# Designing a minibinder against CheX

Our target is the chemotaxis protein CheX from Pseudogracilibacillus auburnensis.

Target sequence: MNQNSNSVTKLLNGTLSSIKTVVPINYQMEKPRILYEEFFLSFGVLVGITGDIKGKLVFTGDPTIFEAIGEKMYGMSLEGEMLLSFSGELGNMIAGGMSTKIAESGMDIDITTPTILQGETTLSGYKQALAIAANFENIGFMNTNLLLD

Starting binder: SPSATARTIFLLVQPYFSEARRKIWKGEKEVIKLKRKKKENGDDDDDEAAILDAIRKILEGAEELLFLFSPPFVREVLKELEEEKRERERRR

Predicted structure:
């Protein structure tokens, strides 16, 4: 494993800070946890990370979480193609903000365009994974999953 | 549920929002990177010019975002969509 724990912590904290800036509805952030098993999802947004750290940032949760965030941002219900387009842009905004935050600490990374994941999906091939759940009271959870190479 | 017009507007402008944000994000990263280099190496005429250029790109991206929310732009997009709707109805 070529990535040190300080770099992973900076990446994680940058992501959390970006979520706080981007997401306009209230939530309580839970403590990070290490994922020891295969990563399963049914809906999510994947953003690739390259550069000083390599891996993937994957936001997962029931589509209703993404609908609630989008409705707050746009003042209207998002569904179908609109929801997918918005969900991808949400991932873009969070990851982009994270990349600028960690640049302040000297880490230089790039992010890919977002990929929407739908259906029962298993992700593997990473060496280390961390997950943090954001609890949106009365709506559900959005998990932020950091899958490191 | 959103109208067909609102859905069309959302999908039409979303790529422009995405592009503008990426320009801002990239410019911000460059400014941060150059500030760190200046801090480590001291002042350099090339560094100052590069910082000013990165700031200009951030401002250009921000202007694009503000333009997308401007009443003239929104009004123009709505006019185009209304004309498209009338043409479809005429063909029936």
């Amino acid at each position: 494993m070529n990535q040190n724990s300080n770099s992973v912590t900076k990446l994680l904290n940058g992501t959390l800070s970006s979520i706080k800036t981007v997401v306009p509805i209230n939530y309580q952030m839970e403590k990070p946890r290490i994922l020891y098993e295969e990563f399963f999802l049914s809906f999510g947004v994947l953003v690739g990370i390259t550069g000083d750290i390599k891996g993937k940032l994957v936001f997962t949760g029931d589509p209703t979480i993404f609908e609630a965030i989008g409705e707050k941002m746009y003042g209207m219900s998002l569904e179908g193609e609109m929801l997918l387009s918005f969900s991808g842009e949400l991932g873009n905004m969070i990851a982009g903000g994270m990349s600028t935050k960690i640049a302040e600490s000297g880490m230089d990374i790039d992010i890919t365009t977002p990929t929407i994941l739908q259906g029962e999906t298993t992700l593997s091939g990473y060496k280390q994974a961390l997950a943090i759940a954001a609890n949106f009271e009365n709506i559900g959870f959005m998990n932020t999953n950091l899958l490191l190479d | 549920s959103p109208s067909a017009t609102a859905r069309t507007i959302f999908l039409l402008v979303q790529p422009y929002f995405s592009e503008a944000r990426r320009k801002i994000w990239k410019g911000e990263k460059e400014v941060i990177k150059l500030k760190r280099k200046k801090k480590e190496n001291g002042d350099d005429d090339d560094d100052e010019a590069a910082i000013l250029d990165a700031i200009r790109k951030i401002l250009e991206g921000a202007e694009e975002l503000l333009f997308l929310f401007s009443p003239p732009f929104v009004r123009e997009v709505l006019k185009e969509l209304e004309e498209e709707k009338r043409e479809r109805e005429r063909r029936r």

Every structure and binding outcome here is a computed prediction, and nothing has been measured.

## 1. Positions 11, 32 and 33

If we give the binder Leu11 to Tyr, Ile32 to Tyr and Lys33 to Arg, it is predicted to bind worse. All three sit on its first helix. Originally, Leu11 rests against the target's Glu81 and Met82, Ile32 against its Thr100, Ala103 and Glu104, and Lys33 forms a salt bridge with its Asp108. The variant cannot be placed reliably. The tyrosines may be too bulky, but we can't single out a swap. The starting design remains our best so far, the incumbent.

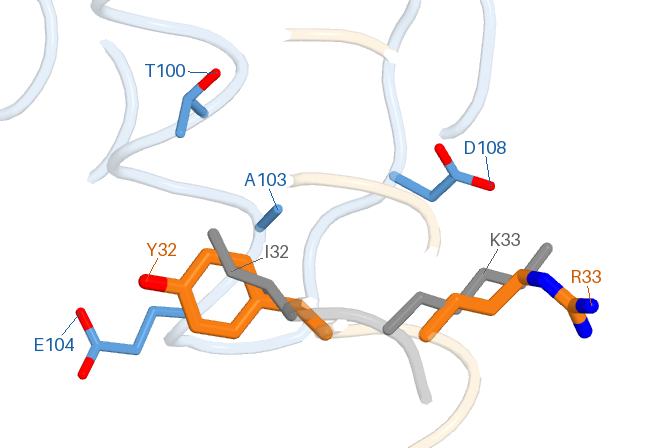
Ile32 to Tyr and Lys33 to Arg near the target's Thr100, Ala103, Glu104 and Asp108, with old side chains gray, new ones orange and target residues blue. In every panel, a dashed line is a polar contact in that particular model; the text goes by what most predictions agree on, which may be fewer bonds.

## 2. Position 36

If Arg36 to Lys is applied, predicted binding stays about flat. Farther along the first helix, the arginine hydrogen-bonds to the backbone of the target's Glu104 and touches its Gly106. Lysine keeps only the Gly106 contact, while the binder's Ser18 gains a hydrogen bond to the target's Asn92. Another long, positive side chain apparently serves about as well. We keep the incumbent.

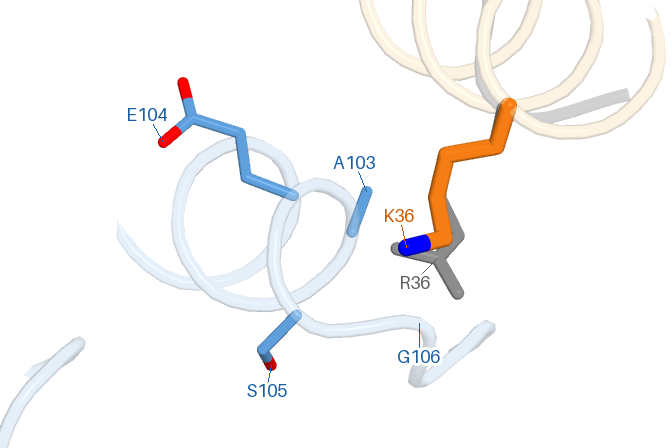
Arg36 to Lys beside the target's Ala103, Glu104, Ser105 and Gly106.

## 3. Positions 2, 17, 28 and 29

When we model Pro2 to Ala, Phe17 to Tyr, Glu28 to Leu and Lys29 to Ser, the complex is destabilized. Pro2, in the opening loop, lies against the target's Ser77 and Met82, while Phe17 and Glu28 only graze the target. Lys29 does much more, pairing with the target's Asp108 and Asp110 and hydrogen-bonding to its Ile109 backbone. Serine lacks that reach and charge, so it is a plausible suspect, though we have no dependable structure to check. The incumbent stays.

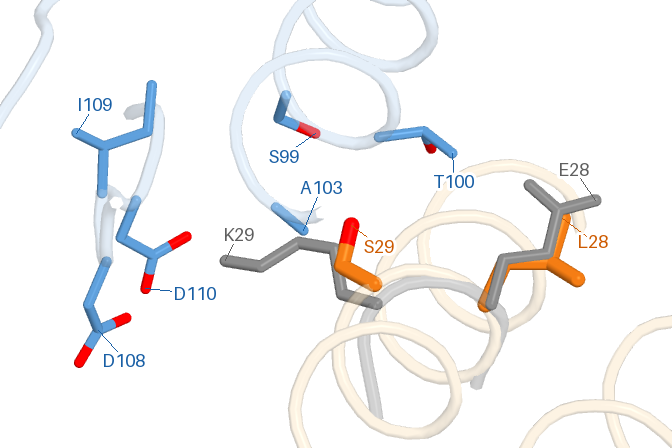
Lys29 to Ser and Glu28 to Leu near the target's Ser99, Thr100, Ala103 and Asp108 through Asp110.

## 4. Positions 14, 22 and 28

Following Gln14 to Tyr, Arg22 to Leu and Glu28 to Lys, the complex shows impaired predicted binding. In the incumbent, Gln14 meets the target's Glu89, and Arg22 hydrogen-bonds to its Asn92 and the backbone of its Thr112. A leucine side chain can't make those bonds. But we have also added a ring and reversed a charge, and the variant's position is uncertain, so the cause stays open. Nothing carries forward.

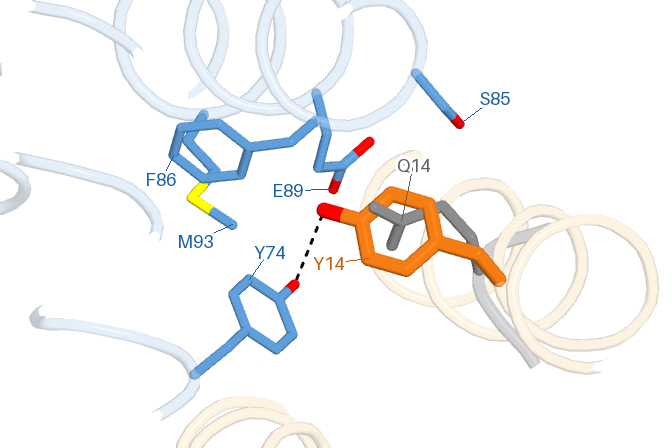
Gln14 to Tyr among the target's Tyr74, Ser85, Phe86, Glu89 and Met93.

## 5. Position 36

Give the binder Arg36 to Phe alone, and it is expected to bind worse. No trustworthy arrangement emerges. Remember that lysine is tolerated here even without the hydrogen bond to the target's Glu104. I infer that this spot suits a flexible, positive side chain better than a rigid, oily ring. We keep the arginine.

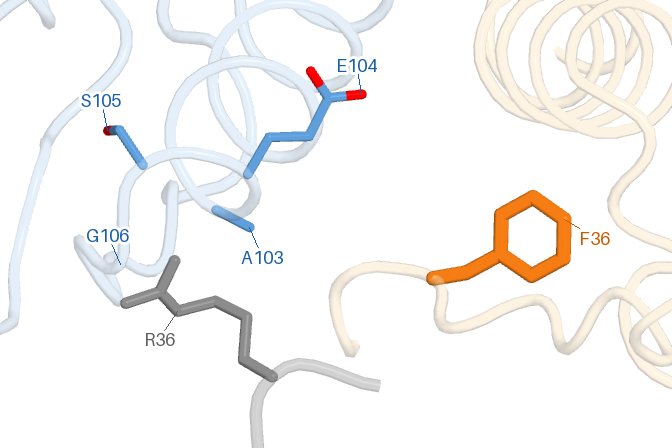
Arg36 to Phe near the target's Ala103 through Gly106, with the variant laid onto the earlier design's pose.

## 6. Positions 25, 78 and 82

If Trp25 to Phe, Leu78 to Phe and Glu82 to Arg are applied, predicted binding goes up. Trp25, on the first helix, lies over the target's Gly96 and Thr100. Phenylalanine keeps both and adds Met93 and Gly97. Glycines leave a helix surface open, and the smaller ring may settle there more snugly. The binder's Arg22, meanwhile, loses its bond to the target's Thr112 backbone.

The other swaps, on the binder's third helix, make no steady target contact before or after, but could still contribute. All three enter the new incumbent.

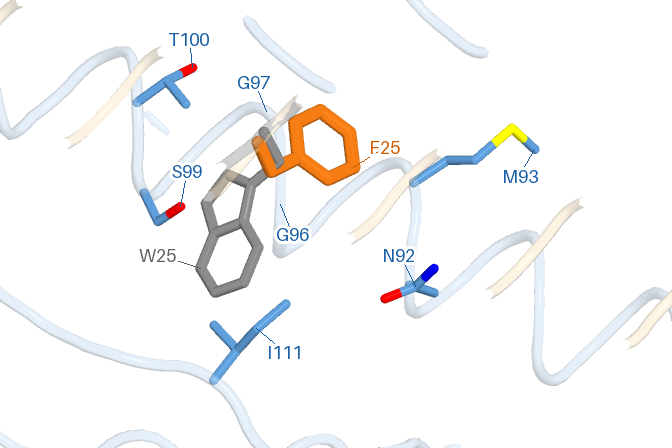
Trp25 to Phe against the target's Asn92, Met93, Gly96, Gly97, Ser99, Thr100 and Ile111.

## 7. Positions 10, 14, 17 and 28

When we model Phe10 to His, Gln14 to Asp, Phe17 to Ile and Glu28 to Gln, the complex is strongly destabilized. Phe10 normally nestles among the target's Tyr74, Met76, Leu78 and Met82, a greasy patch that should suit histidine less well. Aspartate at 14 would also bring negative charge toward the target's Glu89. Either could hurt, but without a reliable placement these are inferences. The incumbent holds.

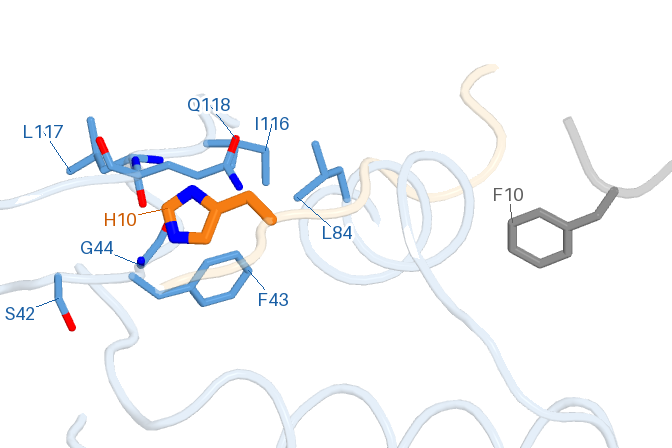
Phe10 to His, with the variant laid onto the earlier design's pose and the target's Ser42 through Gly44, Leu84 and Ile116 through Gln118 drawn.

## 8. Positions 10, 25, 28 and 32

Following Phe10 to Ser, Phe25 to Asn, Glu28 to Arg and Ile32 to Val, predicted binding is severely impaired. Consider what we remove: the ring in the target's greasy patch, the ring over its glycines, and some of the bulk against its Thr100, Ala103 and Glu104. The variant finds no convincing fit. Lost hydrophobic contact is a reasonable explanation, though we can't apportion it. We drop these swaps.

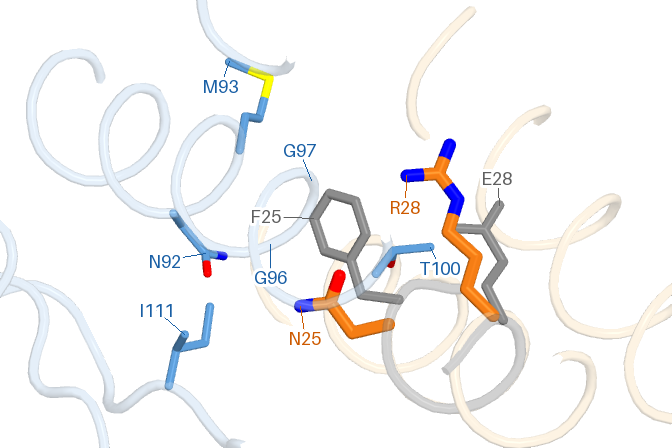
Phe25 to Asn and Glu28 to Arg near the target's Asn92, Met93, Gly96, Gly97, Thr100 and Ile111.

## 9. Position 25

If we give the binder just Phe25 to Met, it is predicted to bind far worse. The ring covers the target's Met93, Gly96, Gly97 and Thr100, and with methionine the binder can no longer be positioned with confidence. Methionine is hydrophobic too, so greasiness alone seems insufficient. This shallow surface may need a broad, flat partner. Phe25 stays.

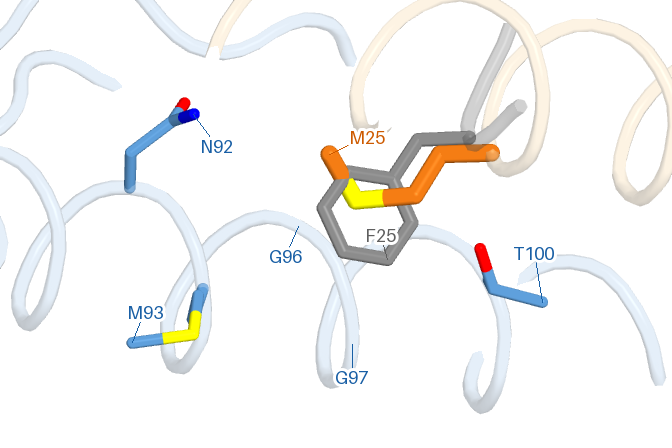
Phe25 to Met facing the target's Asn92, Met93, Gly96, Gly97 and Thr100.

## 10. Positions 17, 22, 33 and 36

Apply Phe17 to Ala, Arg22 to Tyr, Lys33 to Gln and Arg36 to Lys, and predicted binding goes down sharply. Phe17 and Arg22 only brush the target in the incumbent, and Lys36 was tolerated earlier. Glutamine at 33 gives up the salt bridge to the target's Asp108, and tyrosine at 22 might crowd its Asn92 and Thr113. The modelled complex is too uncertain to decide, and we keep the incumbent.

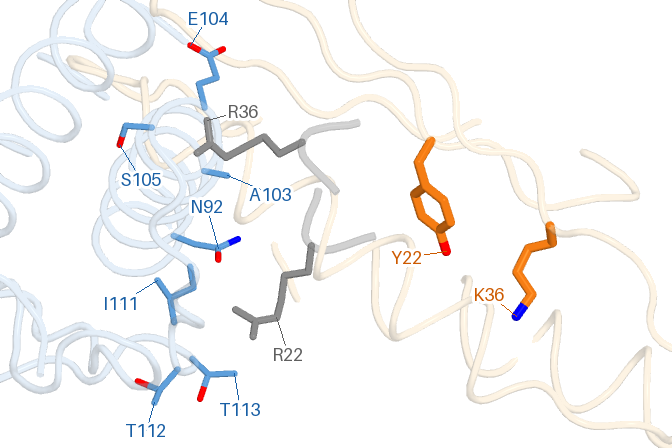
Arg36 to Lys and Arg22 to Tyr near the target's Asn92, Ala103 through Ser105 and Ile111 through Thr113, with the variant laid onto the earlier design's pose.

## 11. Positions 18, 22, 25 and 36

When we model Ser18 to Ala, Arg22 to Leu, Phe25 to Tyr and Arg36 to Gly, the complex is greatly destabilized. We remove the side chains that hydrogen-bond to the target's Glu89 and Glu104 backbone, and add a hydroxyl to the ring over its glycines. Glycine also tends to loosen a helix. With so much changed and no dependable structure, we can't judge tyrosine by itself. None of these swaps is kept.

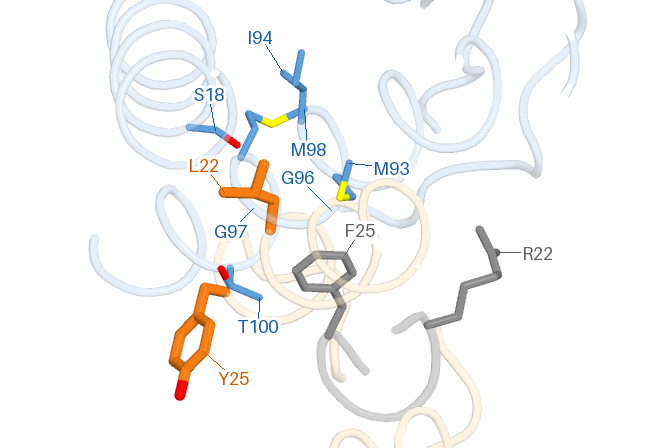
Phe25 to Tyr and Arg22 to Leu, with the variant laid onto the earlier design's pose and the target's Ser18, Met93, Ile94, Gly96 through Met98 and Thr100 drawn.

## 12. Position 25

Following Phe25 to Leu alone, the complex shows greatly impaired predicted binding. Like methionine, leucine leaves the binder without a well-defined seat. Tryptophan and phenylalanine both support one, which suggests that the target's Gly96 and its neighbours favor an aromatic face. We keep Phe25.

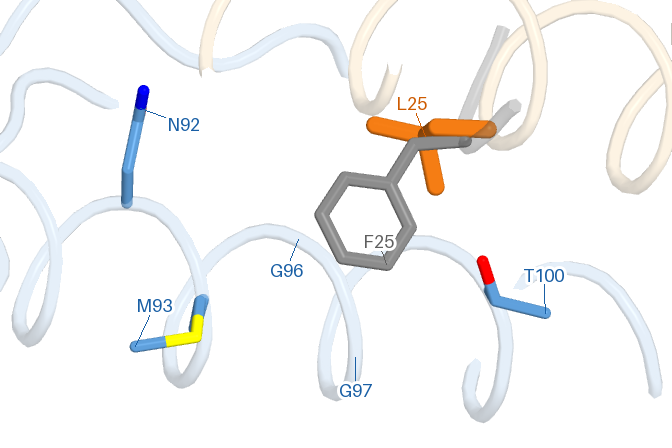
Phe25 to Leu facing the target's Asn92, Met93, Gly96, Gly97 and Thr100.

## 13. Positions 14 and 21

If the binder is given Gln14 to Met and Arg21 to His, it is predicted to bind better. Where glutamine rests only on the target's Glu89, methionine also reaches Tyr74 and Ser85, perhaps extending the hydrophobic contact around the binder's Phe10. Histidine trades arginine's salt bridge with Glu89 for a hydrogen bond and stays against the target's Met93. The backbone of the binder's Ser18 also gains a bond to the target's Asn92. The swaps share the credit and make our new incumbent.

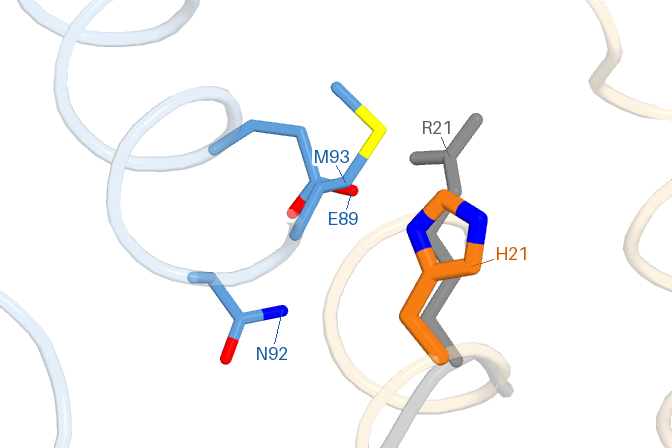
Arg21 to His beside the target's Glu89, Asn92 and Met93.

## 14. Positions 11, 17, 29 and 84

If Leu11 to Val, Phe17 to Ala, Lys29 to Arg and Glu84 to Asp are applied, predicted binding rises. Valine keeps leucine's contacts with the target's Glu81 and Met82, and its backbone now hydrogen-bonds to Ser85. Arginine at 29 gives up the target's Asp108 but retains Asp110 and the Ile109 backbone, adding a hydrogen bond to Ser99 and contact with Ala103. Its broad, charged tip seems suited to several partners at once. Ala17 only skims the target's Glu89, and position 84, on the third helix, has no steady contact either way.

Elsewhere, the binder's Arg22 and Glu28 gain hydrogen bonds to the target's Asn92 and Thr100, while its Arg7, Phe10 and Phe25 each give up some contact. We carry the whole set forward without crediting any one swap.

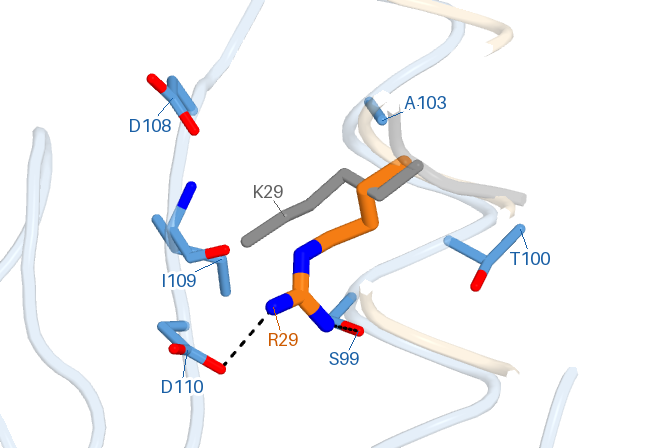
Lys29 to Arg among the target's Ser99, Thr100, Ala103 and Asp108 through Asp110.

## 15. Position 77

When we model Val77 to Ala, the complex is strongly stabilized. Neither side chain, on the binder's third helix, steadily touches the target, so direct contact doesn't explain this. Elsewhere, the binder's Phe10 regains the target's Tyr74, its Arg88 forms a salt bridge with the target's Glu79, and its Arg82 leaves the target's Gly75. Alanine favors helices and takes less room, so it may let this helix settle differently. The swap is kept.

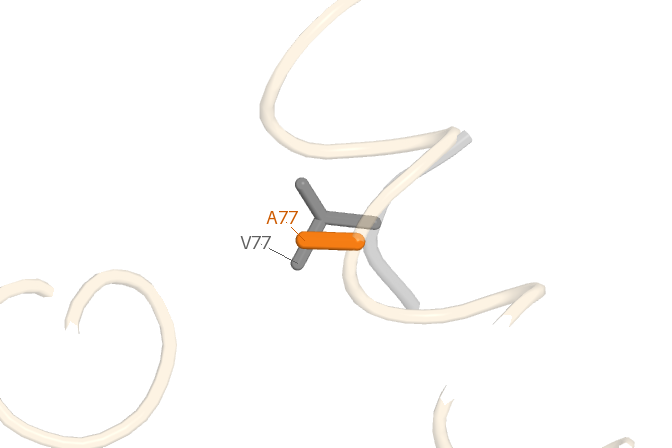
Val77 to Ala, with no target residue close enough to be drawn.

## What CheX wants from a binder

That last variant is the best overall, predicted to bind far better than the start, with a confidently modelled interface.

Final binder: SPSATARTIFVLVMPYASEAHRKIFKGEREVIKLKRKKKENGDDDDDEAAILDAIRKILEGAEELLFLFSPPFVREAFKELREDKRERERRR

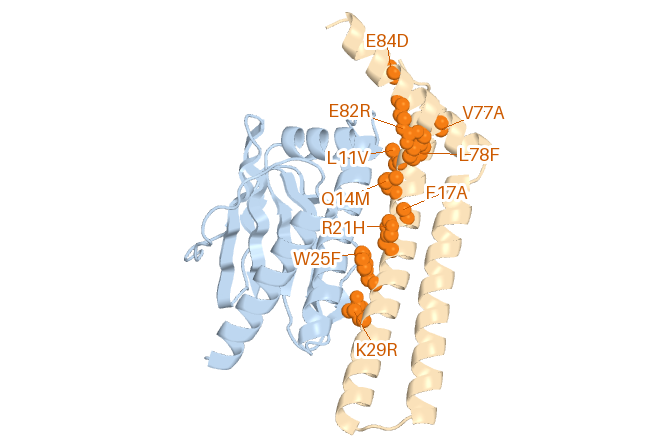
The whole final complex, with the target pale blue, the binder pale orange and side chains that differ from the start as orange spheres.

The predictions favor a long first helix with hydrophobic anchors. Our firmest evidence is for an aromatic ring at 25, with phenylalanine over the target's Met93 and Gly96. The best design also sets Phe10, Val11 and Met14 against the patch around the target's Tyr74 and Met82, and Ile32 against its Ala103, though these were never tested singly.

Between the anchors, the favored binder offers hydrogen bonds from Ser18, His21 and Arg22 to the target's Glu89 and Asn92. Farther along, it presents positive side chains at 29, 33 and 36 to the acidic stretch from the target's Glu104 to Asp110. On the third helix, the predictions favor a small alanine at 77, with Phe78, Leu81, Arg82 and Lys85 gathered around the target's Met76, and Arg88 paired with its Glu79.

They argue against methionine or leucine at 25 and phenylalanine at 36. Less certainly, since those swaps came in groups, they disfavor polar residues at 10 and the loss of positive charge at 29 or 33.